# Tuning a nanobody against a Bacteroidota FMN reductase-like protein

The target was an NADPH-dependent FMN reductase-like domain-containing protein from Bacteroidota, possibly a single domain of it.

Target sequence: MNSTYTIVSGTNRTGSNTIKIARQYQRMLEEKGVPANLLTLENLDVSSRNDQIRELENRLLIPTGKFIFISPEYNGSIPGVLKSLFDSSDIQHCWWGKKALLVGVSTGRAGNLRGMEHLTGILHYLKMLVYHHKLPISVVNVLLHPDGSVKDEGTLRAINQQLDEFIAF

Starting nanobody (VHH): QVQLQESGGGLVQAGGSLRLSCAASGSLSSFNILGWYRQAPGKQRELVAVIRGGKTNYADSVKGRFTISRDNAKNTVYLQMDSLRPEDTAVYYCNAWSRDDNGFIYWGQGTQVTVSS

Computed backbone of the complex, before any changes:
Amino acid sequence: MNSTYTIVSGTNRTGSNTIKIARQYQRMLEEKGVPANLLTLENLDVSSRNDQIRELENRLLIPTGKFIFISPEYNGSIPGVLKSLFDSSDIQHCWWGKKALLVGVSTGRAGNLRGMEHLTGILHYLKMLVYHHKLPISVVNVLLHPDGSVKDEGTLRAINQQLDEFIAF
Amino acid sequence: QVQLQESGGGLVQAGGSLRLSCAASGSLSSFNILGWYRQAPGKQRELVAVIRGGKTNYADSVKGRFTISRDNAKNTVYLQMDSLRPEDTAVYYCNAWSRDDNGFIYWGQGTQVTVSS
């Protein structure tokens, strides 16, 4: 079977700009004929290898071949909840040899370059193939319609190009 | 949990027709994206046809020849394939899903379609 795609919204904050961007990516992938799961870290207990995490692994993470990580930068790094997901996971079956695309989300103009580099290091340790075209989406709050969809045409073109490249990757 | 099973594949001469069926073990009405995909040997899987929210869309290579439809009472998605060409030879897969947070994408096992010249 061909690779299944999973978009990971890398925060557990309700109503985040991160989840809004993740939904935009899912919609744009679907319009390109690529179905994608969307994983939110809301309402997940990532503090241990519990039954919820095992089910998530079996039904979603393990069957996935291509991941799109969409993450804010918290305190100069990735959110703790995202790191805990990695730490609680069956790393060999969830991550090894799989492909990853990185998207940074920030309300500031210089945001999330450090967070994306930290994430790159983590994913390389997990033996993932990280695509080189990382997209920082800065000042994100002014780029969205009230319904959370992206209104900025430049941002839409950047996402579209990044997705075309990752589909081929 | 939903299981999808394709049927209706087989060998057909160019110019002929086949109708593929995708039967679901659960209600298809809970999904708003239903699709058919195909994969030829040595190629990547490609979209053939999709129903999303009642609207249909087709790959350029099959427009005017293929028709996707659904029958909610039978929990089945169909792909009517007319004017078949040798390049339509592939394993055909159906899927069902919705754009939901933490939702799942369900795939069938595939059915072989072979179009001879």
């Amino acid at each position: 079977m061909n690779s299944t795609y999973t978009i990971v919204s890398g925060t557990n904050r309700t109503g985040s700009n991160t989840i809004k961007i993740a939904r935009q990516y899912q919609r744009m992938l679907e319009e390109k004929g690529v179905p994608a799961n969307l994983l939110t870290l809301e309402n997940l207990d990532v503090s241990s290898r519990n039954d919820q995490i095992r089910e998530l692994e079996n039904r979603l993470l393990i069957p996935t071949g291509k991941f799109i990580f969409i993450s804010p930068e918290y305190n100069g790094s990735i959110p703790g909840v995202l790191k805990s997901l990695f730490d609680s996971s069956d790393i060999q079956h969830c991550w090894w040899g799989k492909k990853a695309l990185l998207v940074g989300v920030s309300t500031g103009r210089a945001g999330n370059l450090r967070g994306m580099e930290h994430l790159t290091g983590i994913l390389h340790y997990l033996k993932m193939l990280v695509y080189h075209h990382k997209l920082p989406i800065s000042v994100v709050n002014v780029l969205l319609h009230p319904d959370g969809s992206v209104k900025d045409e430049g941002t839409l073109r950047a996402i579209n190009q990044q997705l075309d490249e990752f589909i081929a990757f | 949990q939903v299981q999808l099973q394709e049927s209706g594949g087989g060998l057909v001469q160019a110019g002929g027709s086949l109708r593929l069926s995708c039967a679901a073990s659960g209600s298809l009405s809970s999904f708003n994206i239903l699709g058919w995909y195909r994969q030829a040997p040595g190629k990547q899987r490609e979209l053939v046809a999709v129903i999303r929210g009642g609207k249909t869309n087709y790959a350029d290579s099959v427009k005017g020849r293929f028709t996707i439809s659904r029958d909610n009472a039978k929990n089945t998605v169909y792909l009517q394939m007319d004017s078949l060409r040798p390049e339509d030879t592939a394993v055909y897969y159906c899927n069902a899903w919705s754009r939901d947070d933490n939702g799942f994408i369900y795939w069938g096992q595939g059915t072989q379609v072979t179009v001879s010249s």

The site ran from a helix bearing target R23, Q26 and E30, through a loop at target G33 to P35, into a strand at target A36 to L38, with target T4 nearby. Below, residues belong to the nanobody unless marked as the target's.

CDR3 supplied most of the starting interface. W97 lay against target Q26, E30 and P35, while R99 and D101 formed salt bridges with target E30 and R23, respectively. N102 paired its backbone with that of target L38, and I105 covered target P35 to N37. I33 in CDR1 and R52 in CDR2 both reached target E30.

Each mutant was made from the working design, the best so far, and compared with it. All structures and binding effects came from computation rather than experiment.

## W97→F, R99→Y, N102→A

Predicted binding was greatly reduced by the CDR3 changes W97→F, R99→Y and N102→A. No reliable pose emerged, so any explanation rests on the old contacts. The mutant shrank the ring lying on target P35, removed the charge facing target E30 and gave up the side chain that hydrogen-bonded to target T40. Any of these could have mattered.

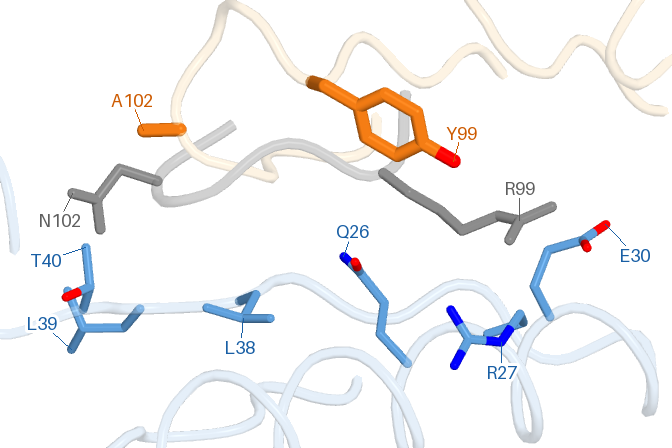
R99→Y and N102→A are overlaid on the earlier pose near target Q26, E30, L38 and T40, with old side chains gray, new ones orange and target residues blue. Dashes in these pictures mark polar contacts in a single prediction; a bond that most other predictions lack is treated as absent in the text.

## S98→Y, Y106→F

With S98→Y and Y106→F in CDR3, predicted binding was improved, and this became the working design. Neither new side chain held a steady contact, and losing the Y106 hydroxyl removed a hydrogen bond to target R59.

The benefit may have been indirect. R99 gained a hydrogen bond to target Q26, the F104 backbone bonded to target N37, and I105 reached target T4, although I33, R52 and framework L47 lost some packing.

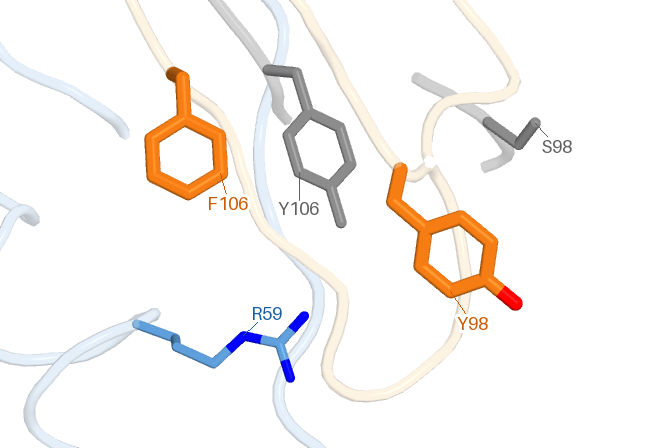
Y106→F and S98→Y are shown with target R59.

## R99→M, D100→A, G103→D

The CDR3 mutant R99→M, D100→A, G103→D was expected to be a much weaker binder, and it could not be placed with confidence. Methionine cannot reproduce arginine's salt bridge to target E30. D100 and G103 had only grazed the target strand, though replacing glycine with a charged residue may also have strained the loop.

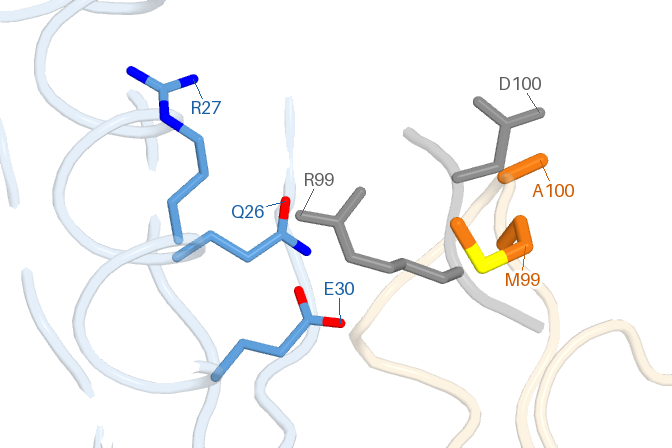
R99→M and D100→A are superimposed on the earlier pose beside target Q26, R27 and E30.

## N102→P, G103→L, I105→A

Combining N102→P, G103→L and I105→A sharply reduced predicted binding and left the pose uncertain. Proline lacks a backbone NH and restricts the chain, which could have disrupted pairing with target L38. Leucine added bulk at 103, while alanine was probably too short to cover target T4 and P35 as I105 had.

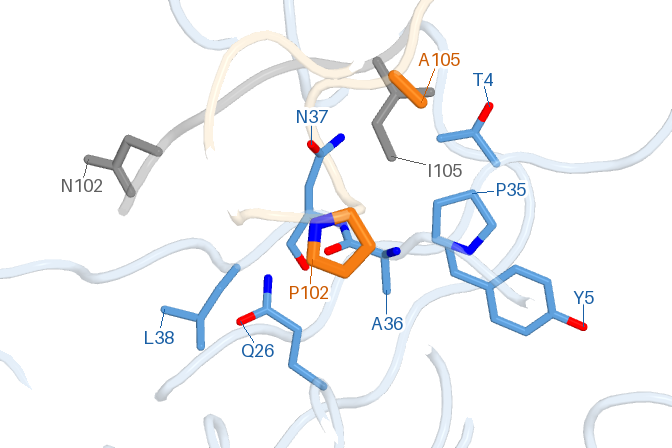
N102→P and I105→A appear on the earlier pose with target T4, P35, N37 and L38.

## D101→G, F104→E

A far weaker binder was predicted for D101→G with F104→E, both in CDR3. There was no dependable structure to inspect. Glycine could not retain the salt bridge to target R23, and glutamate replaced a ring that had rested on target R59. Offering that arginine an opposite charge did not rescue the pair.

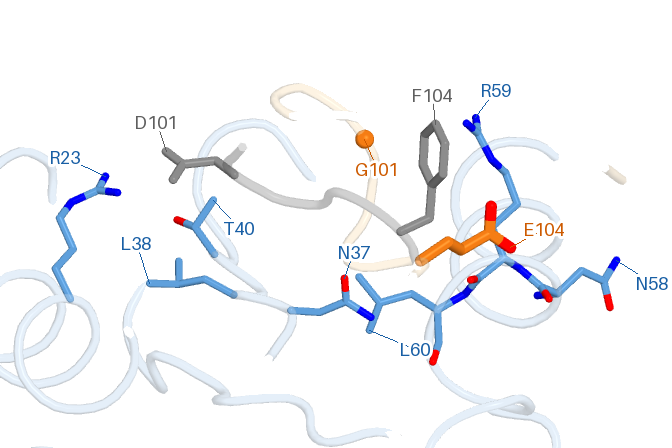
F104→E and D101→G are laid onto the earlier pose near target R23, N37 and R59.

## F104→L, I105→T

Predicted binding fell steeply with F104→L and I105→T, and no convincing pose was found. Leucine removed the flat aromatic face beside target R59. Threonine kept isoleucine's branching but was smaller and more polar, plausibly a poor match for the nonpolar ring of target P35.

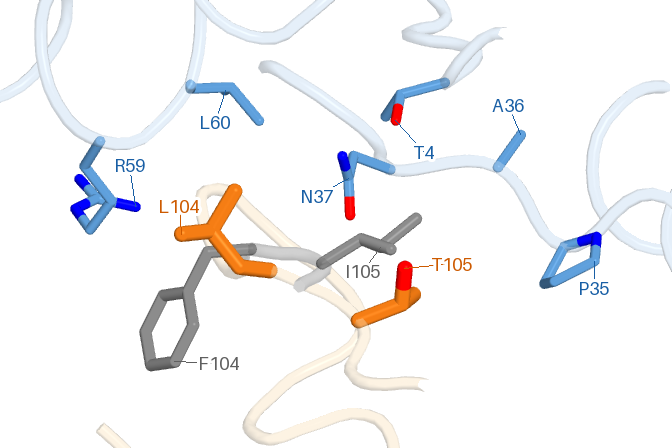
I105→T and F104→L are shown with target T4, P35, N37 and R59.

## I33→L, N95→D, F104→Y

Together, I33→L, N95→D and F104→Y greatly reduced predicted binding, leaving no trustworthy pose. I33 had only brushed target E30, and N95, in CDR3, had scarcely met target P35. Such light contacts did not explain the loss, although the new charge at 95 or hydroxyl at 104 may have been hard to accommodate.

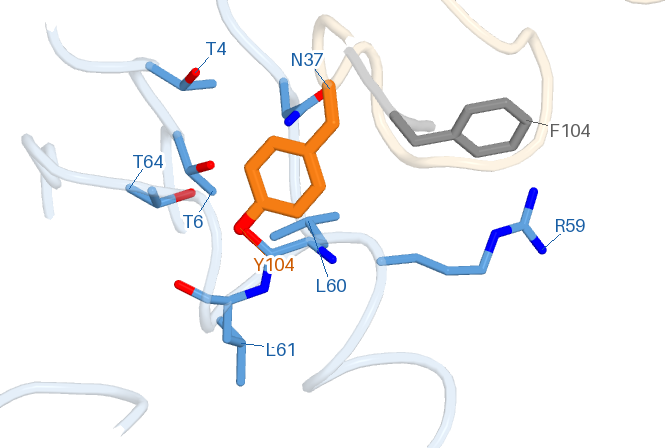
F104→Y is overlaid on the earlier pose among target T4, N37, R59 and L60.

## G53→S, Y98→S, D100→K

The mutant carrying G53→S in CDR2, with Y98→S and D100→K in CDR3, was expected to be a stronger binder. It became the working design, retaining F106 and restoring the original serine at 98.

None of the new residues touched the target steadily, but the pose shifted. I33 settled against target E30, G33 and V34, while framework Y37 left target P35, and Q39 and R45 left target N2. In this pose N102 hydrogen-bonded to target R23 and Q26 as well as L38. A better seat on the helix and loop may explain the gain, which could not be assigned to one change.

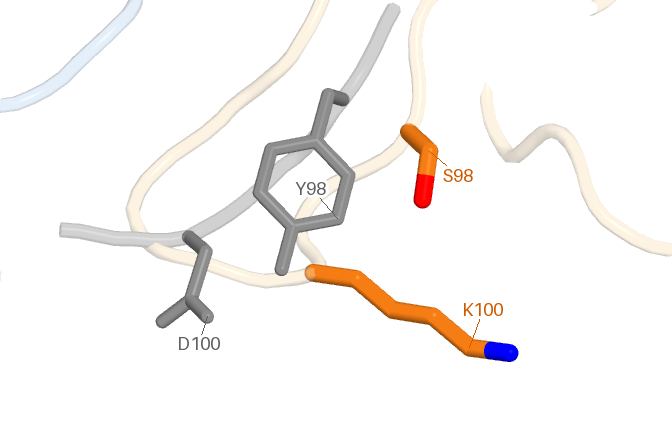
D100→K and Y98→S are shown with no target residue near enough to draw.

## G103→D, I105→L

Pairing G103→D with I105→L gave much weaker predicted binding and no reliable pose. G103 had lain at the edge of target Q26 and N37, where aspartate might have been crowded or poorly solvated. Leucine stayed hydrophobic but altered the shape presented to target T4 and P35.

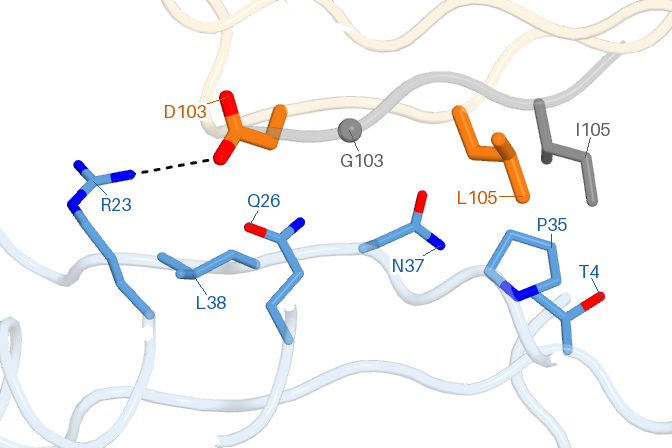
I105→L and G103→D appear beside target T4, Q26, P35 and N37.

## R52→W, R99→K, N102→L

Predicted binding was strongly reduced by R52→W, R99→K and N102→L. Tryptophan hydrogen-bonded to the backbone of target E30 and E31, and lysine preserved the salt bridge to target E30.

Leucine still leaned on target L38, but the backbone pairing there vanished, along with the hydrogen bond to target R23. The F104 backbone also let go of target N37. These lost polar contacts offered the likeliest explanation.

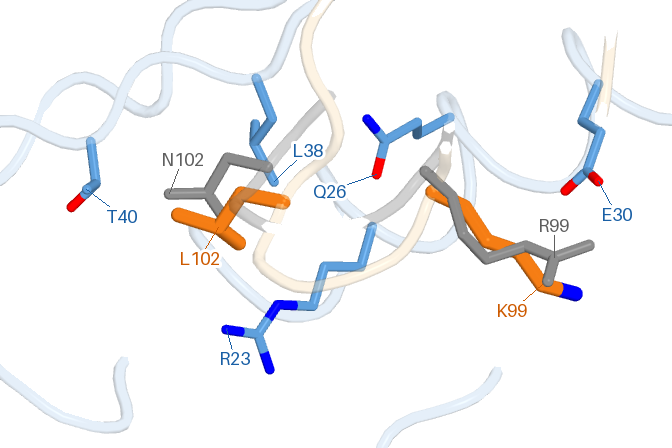
N102→L and R99→K are shown with target R23, Q26, E30 and L38.

## G103→S, F104→Q, I105→L

G103→S, F104→Q and I105→L produced a large drop in predicted binding. Leucine maintained contact with target T4 and P35, but position 104 lost its backbone bond to target N37. The unchanged N102 also lost its hydrogen bonds to target R23, Q26 and L38, suggesting that changes next door could dislodge it.

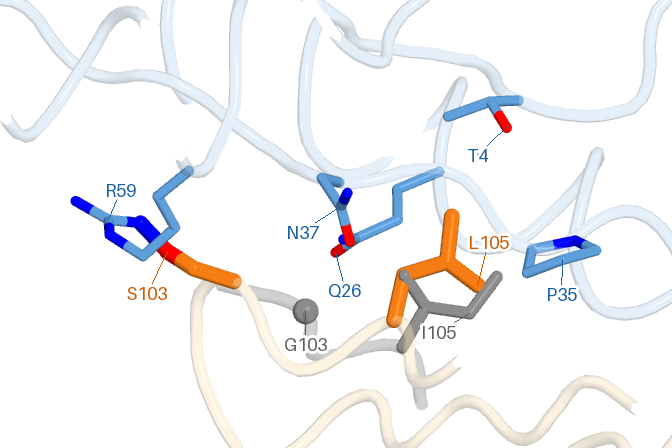
I105→L and G103→S are pictured near target T4, Q26, P35 and N37.

## I33→R, R99→N, F104→L

With I33→R, R99→N and F104→L, the nanobody was expected to bind far more weakly, and its placement was uncertain. Arginine put a long, charged side chain where isoleucine had fitted the nonpolar target G33, V34 and P35. Asparagine, short and neutral, could not form a salt bridge with target E30.

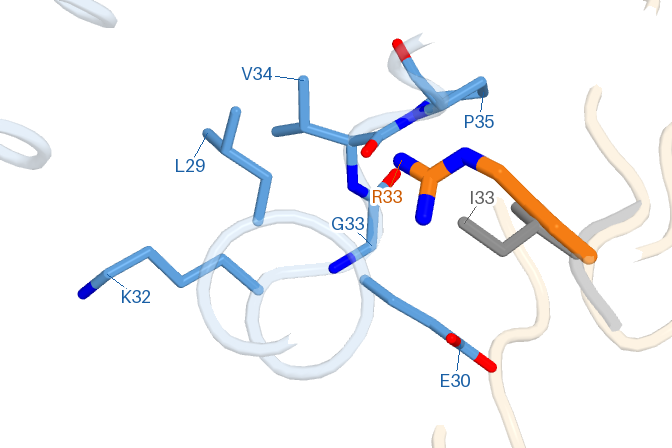
I33→R is superimposed on the earlier pose beside target E30, G33, V34 and P35.

## W97→F, N102→V, G103→N

A severe loss of predicted binding followed W97→F, N102→V and G103→N, with no credible pose. W97 had spanned the target helix and loop and hydrogen-bonded to target N37, whereas phenylalanine is smaller and has no ring NH. Valine likewise lacked the amide through which N102 had engaged target R23.

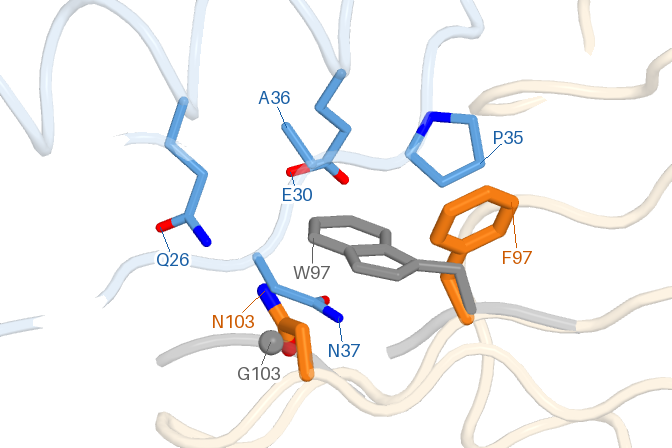
W97→F and G103→N are laid onto the earlier pose with target Q26, E30, P35 and N37.

## R99→K, I105→L

Predicted binding was essentially unchanged by R99→K and I105→L, so the working design was kept. Lysine only skimmed target E30, and leucine held target P35 but not T4. New R52 contacts with target E30 and E31 may have compensated. This tolerance suggested that earlier mutants containing either change had suffered mainly from the accompanying ones, such as G103→D.

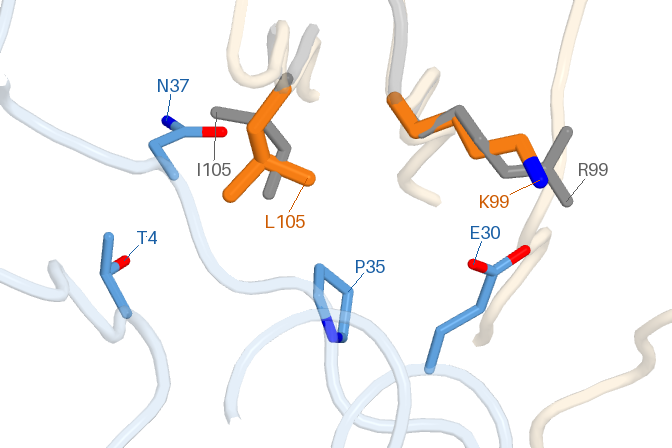
I105→L and R99→K are shown with target T4, E30, P35 and N37.

## G103→T, F104→I

G103→T with F104→I was expected to give a weaker binder. Threonine hydrogen-bonded to target Q26 and paired with the backbone of target L38, while position 104 traded its bond to target N37 for packing against target L60. The pose shifted, adding framework contacts but pulling I33 off target G33 to P35. The new contacts apparently did not repay the losses.

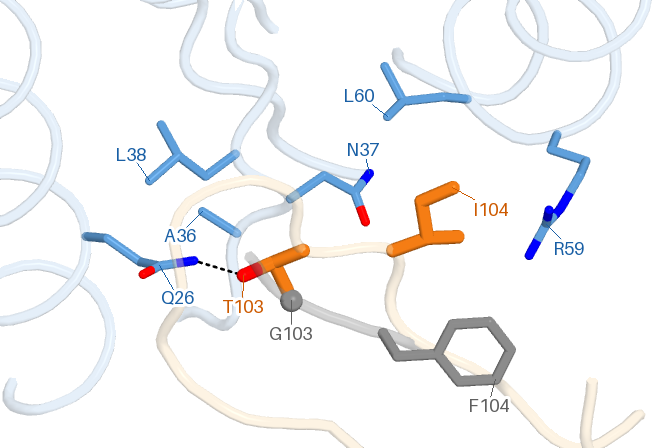
G103→T and F104→I appear among target Q26, N37, L38 and L60.

## I33→F, G103→T, F104→Y

Predicted binding was much reduced with I33→F, G103→T and F104→Y, and the pose could not be settled. Every change added bulk. Phenylalanine may have been too large for the space against target V34 and P35, and threonine may have restricted the CDR3 backbone.

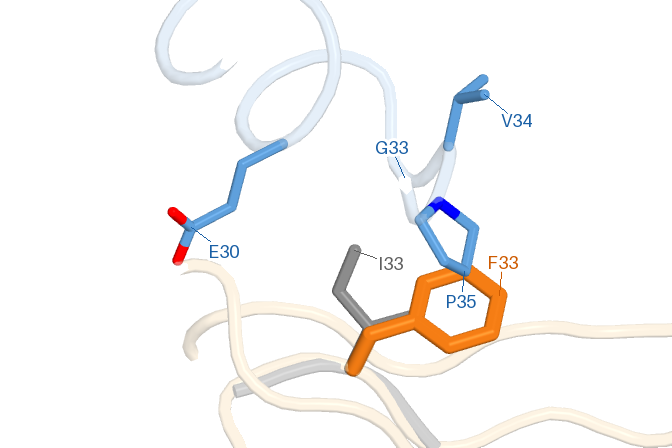
I33→F is overlaid on the earlier pose near target E30, G33, V34 and P35.

## R52→E, F104→S

The R52→E, F104→S mutant was predicted to be a far weaker binder. R52 had hydrogen-bonded to the backbone of target E31, whereas glutamate brought a negative charge close to target E30, probably repelling it. Serine found a hydrogen bond to target R59, but the pose moved and I33 lost its hold on target E30, G33 and V34.

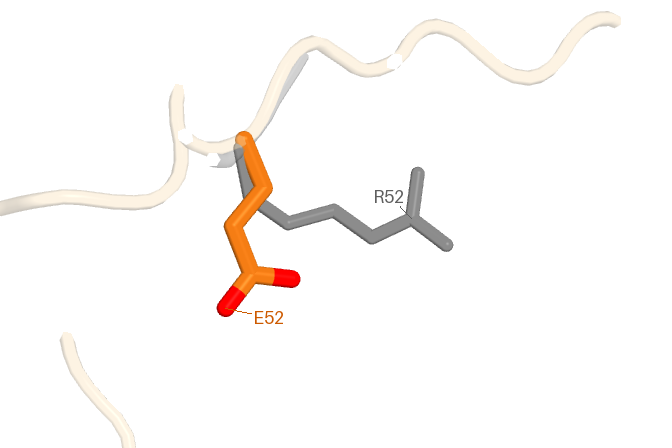
R52→E is shown with the old nanobody laid onto the new pose and no target residue close enough to draw.

## W97→F, G103→N, I105→M

W97→F, G103→N and I105→M cut predicted binding heavily and yielded no dependable pose. The smaller ring could not keep the hydrogen bond to target N37, asparagine took away glycine's flexibility, and methionine reshaped the contact with target T4 and P35. Their separate shares remained unknown.

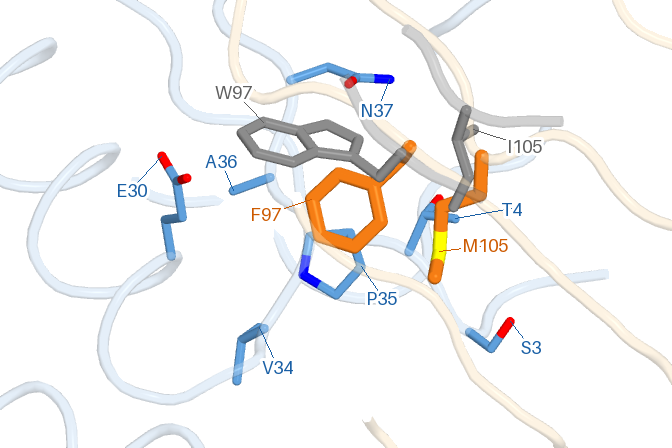
W97→F and I105→M appear on the earlier pose with target T4, E30, P35 and N37.

## The final design

The best design came from the G53→S, Y98→S, D100→K mutant and differed from the start by G53→S, D100→K and Y106→F. It was expected to be a much stronger binder than the starting nanobody, and its interface was modelled with confidence.

Final sequence: QVQLQESGGGLVQAGGSLRLSCAASGSLSSFNILGWYRQAPGKQRELVAVIRSGKTNYADSVKGRFTISRDNAKNTVYLQMDSLRPEDTAVYYCNAWSRKDNGFIFWGQGTQVTVSS

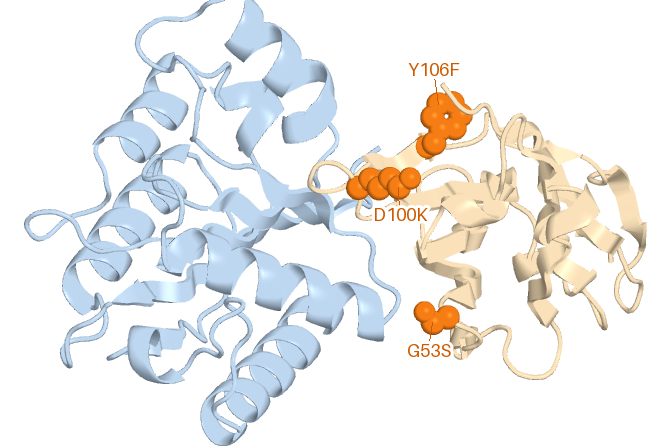
The whole final complex is shown with the target pale blue, the nanobody pale orange and the side chains that differ from the start as orange spheres.

## What this target wants from a binder

The predictions favored nonpolar cover around target P35: a compact aliphatic residue at 33, tryptophan at 97, and isoleucine at 105, where leucine was tolerated alongside R99→K. Near target E30 and E31, they favored positive side chains at 52 and 99. Along the target strand, they favored asparagine at 102, bonding to target R23, Q26 and L38, followed by a flexible G103 and by F104, whose backbone bonded to target N37.

They disfavored an acid at 52, a neutral residue at 99 and a smaller ring at 97. Every mutant that replaced N102, G103 or F104 also had reduced predicted binding. Because changes always came in groups, these preferences are inferences. The predicted gains came from positions that ended up without steady target contacts, which favors preserving the contact residues and varying those around them.